Interviewer: The target is a bacterial pyridine nucleotide-disulfide oxidoreductase, or one domain of it: MWGTSIIKFFDLTLGRTGLTEQEAKNLQIAYAVETITASDHAGYYPGTEKMDIKLVYHKENNLLLGAQIIGKAGVDKRIDVLATALYNNMTVEQLTDLDLAYAPPYNGVWDPIQQMARKI

The starting binder is an antibody Fv: VH: EVQLQQSGPELVKPGASVKMSCKASGYTFTIYDIHWVKQKPGQGLEWIGYINPYNGNTKYNEKFKGKATLTSDKSSSTAYMELSSLASEDSAVYYCARGTEELPFDYWGQGTLVTVSA VL: NIMMTQSPSSLAVSAGEKVTMSCKSSQSLGPFIGNLYLLAWYQQKPGQSPKLLIYWGSRRVSGVPDRFTGSGSGTDFTLTISSVQAEDLAVYYCHQSGSGYTFGGGTKLEIK

Predicted starting complex, target first:
Amino acid sequence: MWGTSIIKFFDLTLGRTGLTEQEAKNLQIAYAVETITASDHAGYYPGTEKMDIKLVYHKENNLLLGAQIIGKAGVDKRIDVLATALYNNMTVEQLTDLDLAYAPPYNGVWDPIQQMARKI
Amino acid sequence: EVQLQQSGPELVKPGASVKMSCKASGYTFTIYDIHWVKQKPGQGLEWIGYINPYNGNTKYNEKFKGKATLTSDKSSSTAYMELSSLASEDSAVYYCARGTEELPFDYWGQGTLVTVSA
Amino acid sequence: NIMMTQSPSSLAVSAGEKVTMSCKSSQSLGPFIGNLYLLAWYQQKPGQSPKLLIYWGSRRVSGVPDRFTGSGSGTDFTLTISSVQAEDLAVYYCHQSGSGYTFGGGTKLEIK
Repeated sequence: MWGTSIIKFFDLTLGRTGLTEQEAKNLQIAYAVETITASDHAGYYPGTEKMDIKLVYHKENNLLLGAQIIGKAGVDKRIDVLATALYNNMTVEQLTDLDLAYAPPYNGVWDPIQQMARKI
Repeated sequence: EVQLQQSGPELVKPGASVKMSCKASGYTFTIYDIHWVKQKPGQGLEWIGYINPYNGNTKYNEKFKGKATLTSDKSSSTAYMELSSLASEDSAVYYCARGTEELPFDYWGQGTLVTVSA
Repeated sequence: NIMMTQSPSSLAVSAGEKVTMSCKSSQSLGPFIGNLYLLAWYQQKPGQSPKLLIYWGSRRVSGVPDRFTGSGSGTDFTLTISSVQAEDLAVYYCHQSGSGYTFGGGTKLEIK
């Protein structure tokens, strides 16, 4: 179990949970990756910040294997959602089914995690 | 303010060992690894290895296995490097720098000059 | 291990001129996330420790002048100084942290 971590580096927050792409490759897992840049909350509300999200998932059954997020805001809550998803052995498709909280200062209608999962 | 304060210069004879220190302040010592870097006079930078002060884990550049030994002391927030079986090619400035996985070295010590002289 | 090759090994320019230096890696340095690469640039002025200028390929450290720009992707990276100043006299090193930790050989910048 690679665990979950979060660190602040200059003005950015870096979060990770589960396997990185390199770790999945070293374990010879049939993995795929997907990345997205998304806003931490609704764009018309002040103070919107971008984040980059990378998911590592099993190529054949879409089981979530790990994630990395970097951004100025909102990284902490998204990495913990993904850590919980890993603990429960969720697939990428199941992330789109989550009923995540929405209000304009805190999120978009689709959380960045769900925007990512829908792209897959 | 993050600081890495290194021990003073060393003049040593061939075959001897030297142990230098890197004292960290201004941050929680166990959060970052301490890396060590060699620079011979007028030459470039060469990575030696790192120590994770939280658990004591180390990783070494293959060239320095058997030459360098990295340790740390959580209670004094100090990392150490010992160089053994010193030869003239070990004469260099040695830097400590803090880093962690996927991050660059954002703070560096001032360097420790080691001179190996018969 | 990932090999890092810098060019040129040295150059001399007049104050105000644009300088470009190259760093090439033997393996791709990312992106590890988004458009970010595990490549940094350090400046080492005479008699001083190295100083981080650019990280993740293109991110400038706070306080580093806007004339310094990191760019590139994959295996090919560039540090550009748009209008060189006297205080930029230094050796510039690229550095990868993707697999191990490897520095390039350095580019020495002199001001005529």

Where do they meet?

Designer: Mainly across the target's strands. CDR-H3 covers Ile7 and Phe9, nearby light-chain aromatics cover Phe9 and Phe10, and CDR-L1 reaches Ile70. H: and L: mark the binder's heavy and light chains, each numbered sequentially; unprefixed residues are the target's. All structures and outcomes here are computed, not measured.

Interviewer: The first step is L:p.Ile33Gln. This CDR-L1 isoleucine lies against Asp52, Ile53, Lys54, Gln68, Ile69 and Ile70.

Designer: It ranks worse than the start, our baseline. No reliable pose emerges, but a polar amide probably suits this partly hydrophobic patch poorly.

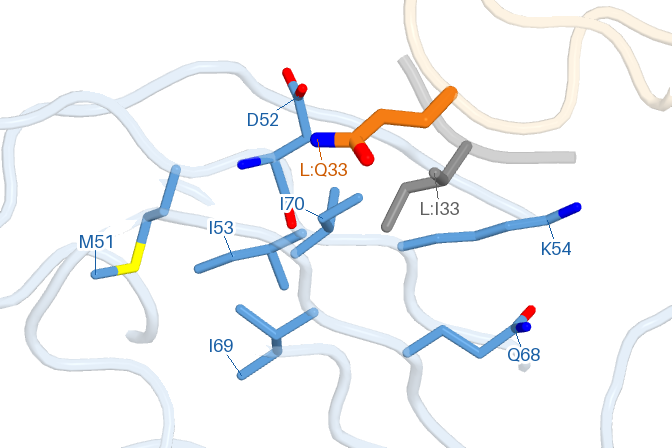
L:p.Ile33Gln overlaid on the earlier pose near Lys54 and Ile70, with the old side chain gray, the new orange and target residues blue. Dashes in these pictures mark polar contacts in a single prediction; the text follows the consensus of the predictions, so the two can differ.

Interviewer: What about H:p.Pro104Gly, where the CDR-H3 proline touches Phe9?

Designer: Predicted binding is weaker, and the pose is uncertain. Glycine removes the ring and may loosen the loop.

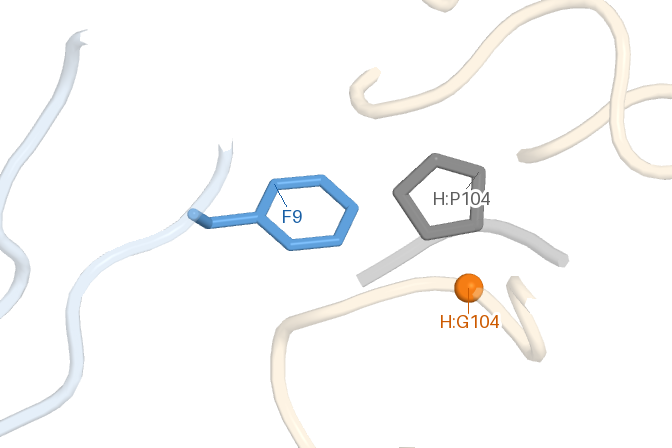
H:p.Pro104Gly beside Phe9.

Interviewer: Next is L:p.Ile33Val, trimming the isoleucine that sits by Ile70.

Designer: That ranks better and becomes the baseline. Valine keeps Asp52, Gln68, Ile69 and Ile70, while L:Phe32 gains Leu14 and H:Glu102 forms a salt bridge with Arg16. A smaller hydrophobe may let the loop settle differently.

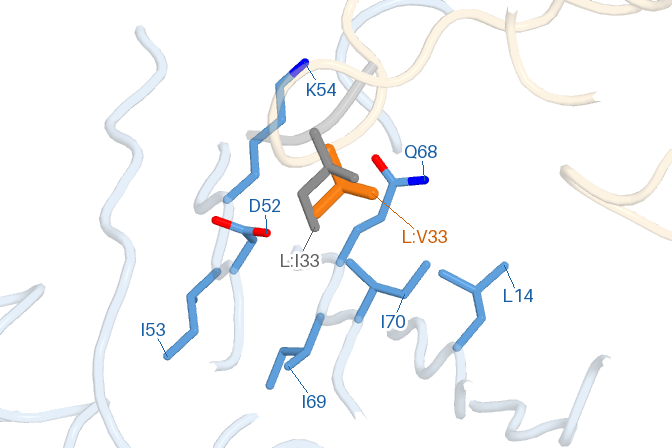
L:p.Ile33Val among Asp52, Gln68, Ile69 and Ile70.

Interviewer: And H:p.Pro104Val, replacing the ring against Phe9?

Designer: It is predicted to be very harmful, with no trustworthy pose. Hydrophobicity alone apparently cannot replace proline.

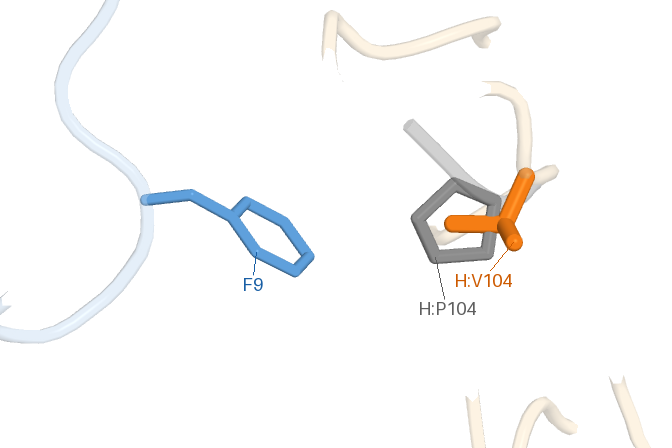
H:p.Pro104Val overlaid on the earlier pose near Phe9.

Interviewer: L:p.Gly30Phe changes a CDR-L1 residue with no consistent target contact.

Designer: Predicted binding is much stronger, so this is the new baseline. The ring rests on helical Glu21, Gln22 and Lys25, probably exploiting their aliphatic stems. The backbones of L:Phe30 and L:Ser28 hydrogen-bond to Gln22, and L:Phe32 adds Arg16 and Thr20.

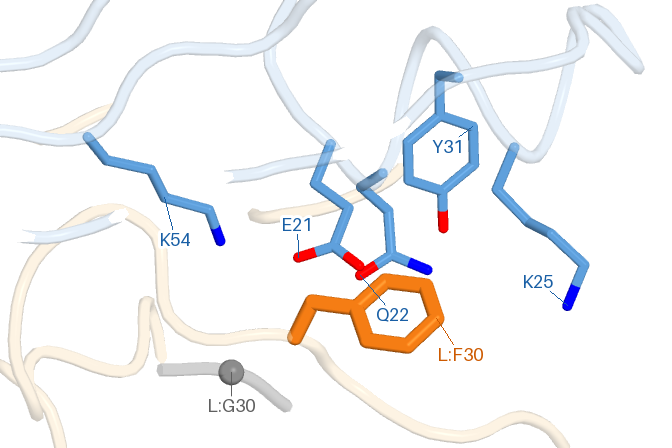
L:p.Gly30Phe beside Glu21, Gln22 and Lys25.

Interviewer: Now L:p.Val33Asp with L:p.Trp56Ile. The valine occupies the Asp52–Ile70 patch; the CDR-L2 tryptophan touches Phe9, Leu12 and Ile70.

Designer: The pair ranks far worse and gives no dependable pose. Placing a carboxylate near Asp52 or losing the broad indole could each be responsible.

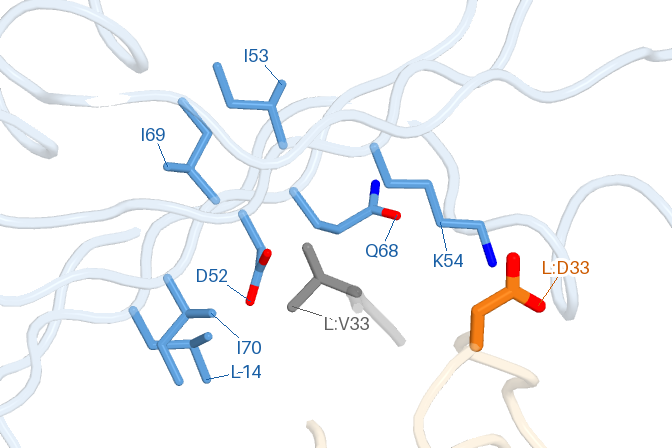
L:p.Val33Asp overlaid on the earlier pose near Asp52 and Ile70.

Interviewer: How about L:p.Val33Thr with L:p.Gly34Arg? The valine has that same patch, and the glycine just grazes Asp52.

Designer: Together they are expected to reduce affinity sharply. Threonine retains only Gln68 and Ile70. Arginine hydrogen-bonds to Thr37, but both backbone bonds to Gln22 vanish. Either mutation might displace the loop.

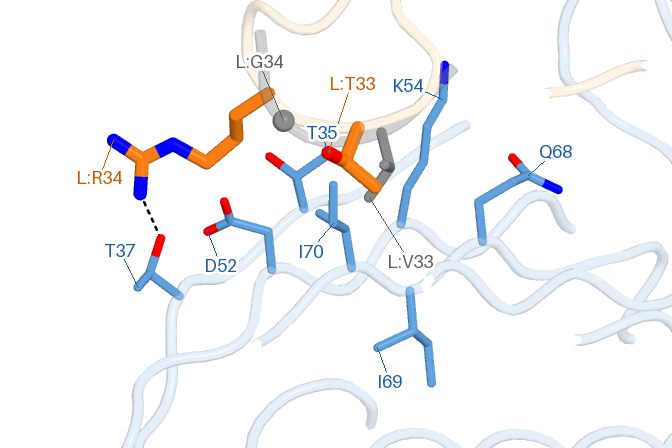
L:p.Val33Thr and L:p.Gly34Arg near Thr37, Gln68 and Ile70.

Interviewer: H:p.Pro104Met puts a longer side chain where proline meets Phe9.

Designer: It is predicted to be deleterious. Methionine finds no lasting contact. With glycine and valine also ranking worse, proline's backbone constraint likely matters.

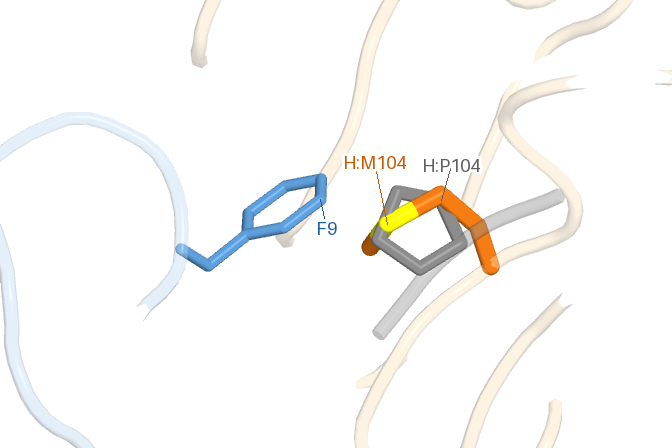
H:p.Pro104Met near Phe9.

Interviewer: Consider L:p.Tyr55Lys with L:p.Ser99Arg. The framework tyrosine covers Phe9 and Phe10; the CDR-L3 serine hydrogen-bonds to Asn26.

Designer: Predicted binding is far weaker. Arginine keeps the Asn26 bond, but lysine only brushes Phe9, which H:Pro104 and H:Asp106 also release. I suspect the lost aromatic packing, though neither mutation is isolated.

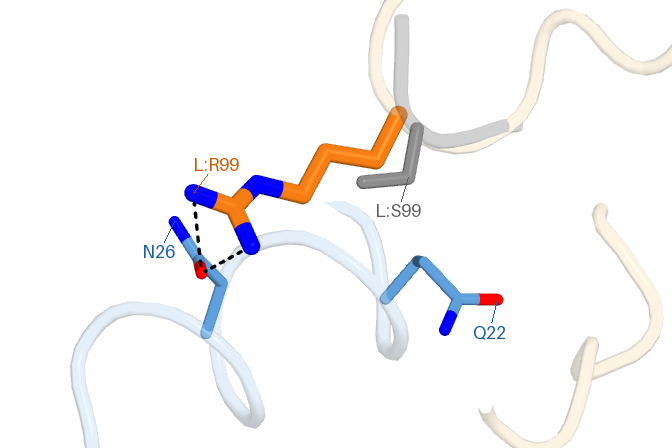
L:p.Ser99Arg near Gln22 and Asn26.

Interviewer: What does L:p.Val33Phe do, where valine nestles between Asp52, Lys54 and Ile70?

Designer: It ranks much worse, without a credible pose. The ring is presumably too large for a spot that prefers valine to isoleucine.

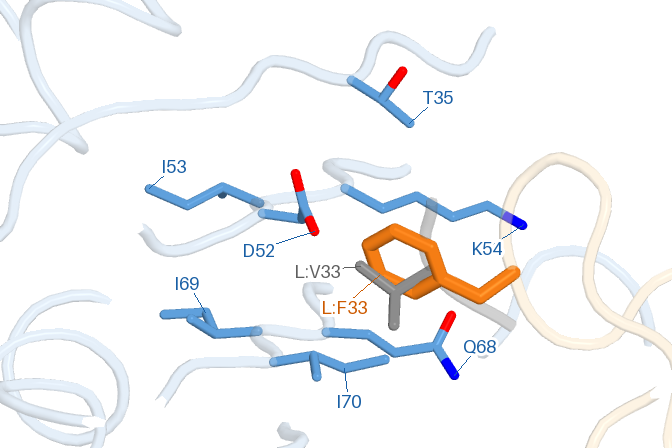
L:p.Val33Phe near Asp52, Lys54 and Ile70.

Interviewer: Then L:p.Phe32Arg. This CDR-L1 ring contacts Leu14, Arg16, Thr20 and Gln68.

Designer: That is predicted to be harmful. Arginine keeps Thr20 and Gln68 but loses Leu14, and its charge lies near Arg16, probably causing repulsion. Both backbone bonds to Gln22 go too.

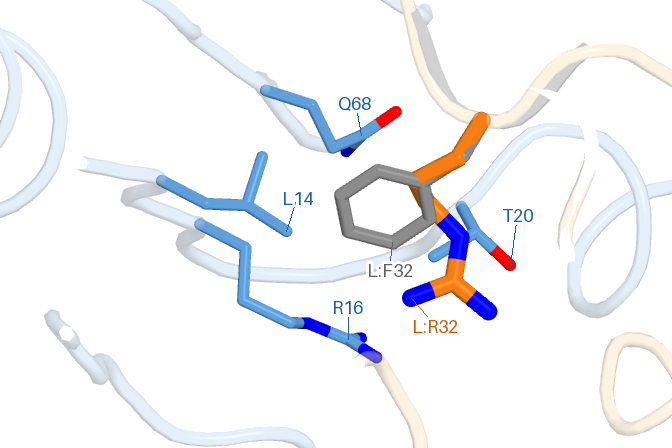
L:p.Phe32Arg near Leu14, Arg16, Thr20 and Gln68.

Interviewer: In CDR-H3, H:p.Leu103His comes with H:p.Asp106His. The leucine touches Ile7 and Phe9, the aspartate Phe9.

Designer: The pair ranks worse. Both histidines preserve those contacts, so the contacts leave the drop unexplained.

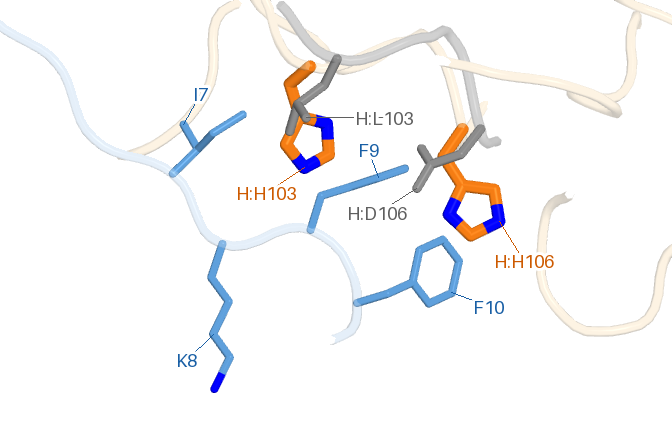
H:p.Leu103His and H:p.Asp106His near Ile7 and Phe9.

Interviewer: And L:p.Phe30Asn with L:p.Arg59Met? The phenylalanine lies along Glu21, Gln22 and Lys25; the CDR-L2 arginine skims Leu12.

Designer: Expected affinity falls steeply. Asparagine holds only Glu21, the backbone bonds to Gln22 disappear, and methionine still just skims Leu12. Losing the ring is the likelier cause, although the two mutations are not separated.

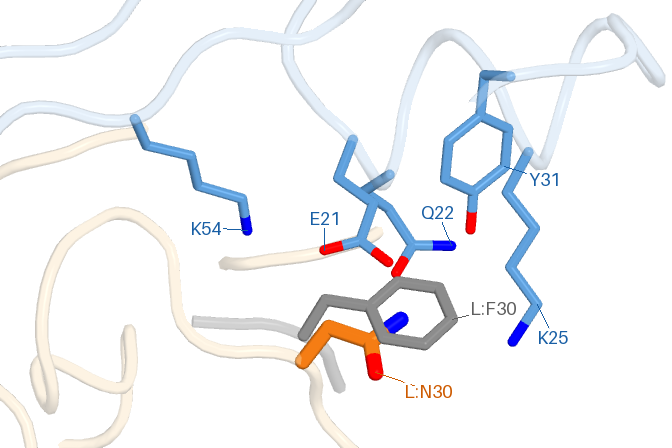
L:p.Phe30Asn near Glu21, Gln22 and Lys25.

Interviewer: L:p.Phe32Asn swaps out the ring spanning Leu14, Arg16, Thr20 and Gln68.

Designer: It is predicted to be strongly deleterious, and the pose is unresolved. A short polar side chain probably cannot cover that surface.

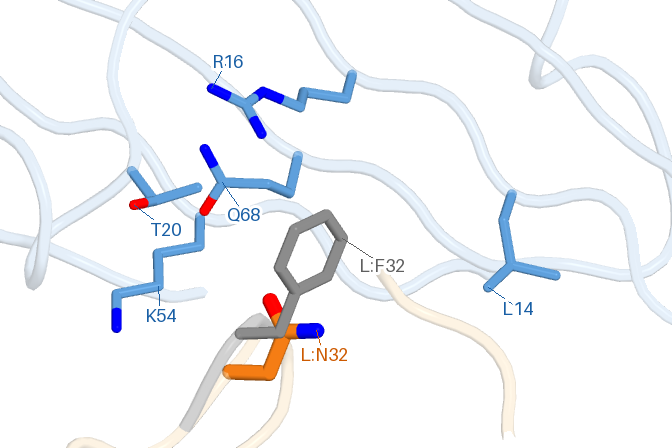
L:p.Phe32Asn near Leu14, Arg16, Thr20 and Gln68.

Interviewer: Next, H:p.Leu103Ile with L:p.Leu36Ile. The first leucine contacts Ile7 and Phe9; the second, in CDR-L1, hardly reaches Leu14 and Ile70.

Designer: They are predicted to be beneficial, and both enter the baseline. H:Ile103 keeps its partners, L:Ile36 sits against Ile70, and L:Trp56 gains Leu14. The altered branching may fit more snugly, but neither mutation can take the credit alone.

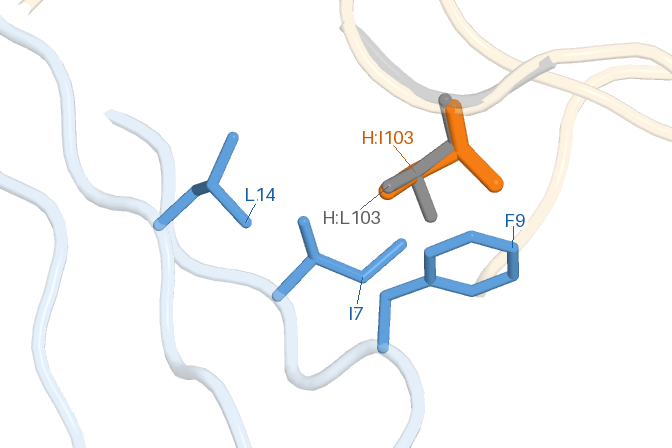
H:p.Leu103Ile near Ile7, Phe9 and Leu14.

Interviewer: What about L:p.Phe32Met, again at the ring over Leu14, Arg16, Thr20 and Gln68?

Designer: Predicted binding weakens. Methionine keeps all but Thr20, and L:Trp56 loses Leu14. A flat ring seems to suit this surface better than a flexible chain.

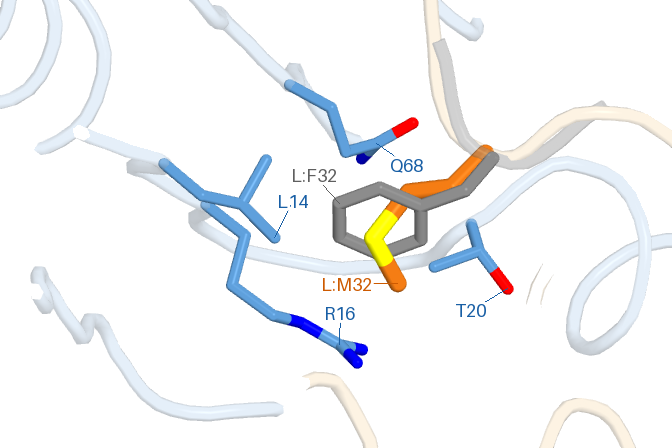
L:p.Phe32Met near Leu14, Arg16, Thr20 and Gln68.

Interviewer: Which design is best overall?

Designer: The one carrying L:p.Gly30Phe, L:p.Ile33Val, L:p.Leu36Ile and H:p.Leu103Ile. It ranks far better than the start, with a confidently predicted interface: VH: EVQLQQSGPELVKPGASVKMSCKASGYTFTIYDIHWVKQKPGQGLEWIGYINPYNGNTKYNEKFKGKATLTSDKSSSTAYMELSSLASEDSAVYYCARGTEEIPFDYWGQGTLVTVSA VL: NIMMTQSPSSLAVSAGEKVTMSCKSSQSLFPFVGNIYLLAWYQQKPGQSPKLLIYWGSRRVSGVPDRFTGSGSGTDFTLTISSVQAEDLAVYYCHQSGSGYTFGGGTKLEIK

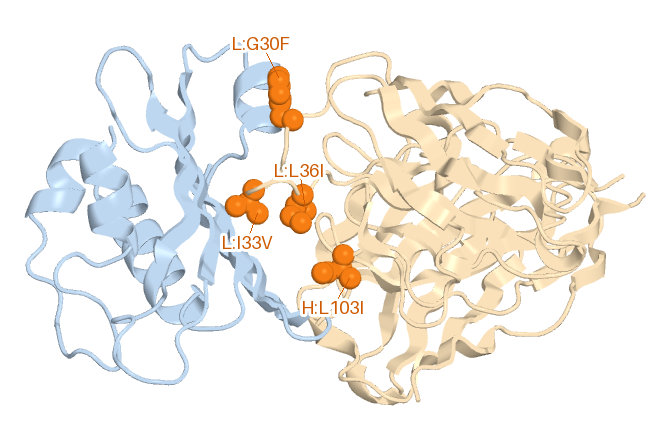
The final complex, with the target pale blue, the binder pale orange and side chains changed from the start as orange spheres.

Interviewer: So what does this target want from a binder?

Designer: The predictions favor a closely fitted hydrophobic CDR-L1: L:Phe30 against the helix at Gln22, L:Phe32 over Leu14 and Arg16, and small L:Val33 beside Ile70. Around Ile7 and Phe9, they favor rigid H:Pro104 next to an aliphatic residue at H:103. The aromatics L:Tyr55 and L:Trp56 look worth keeping, and L:Ile36 worth including, though that evidence comes from paired mutations. They disfavor bulky or polar residues at L:33, replacing H:Pro104, and giving up the ring at L:32, whether for a short amide, a flexible chain or a positive charge beside Arg16.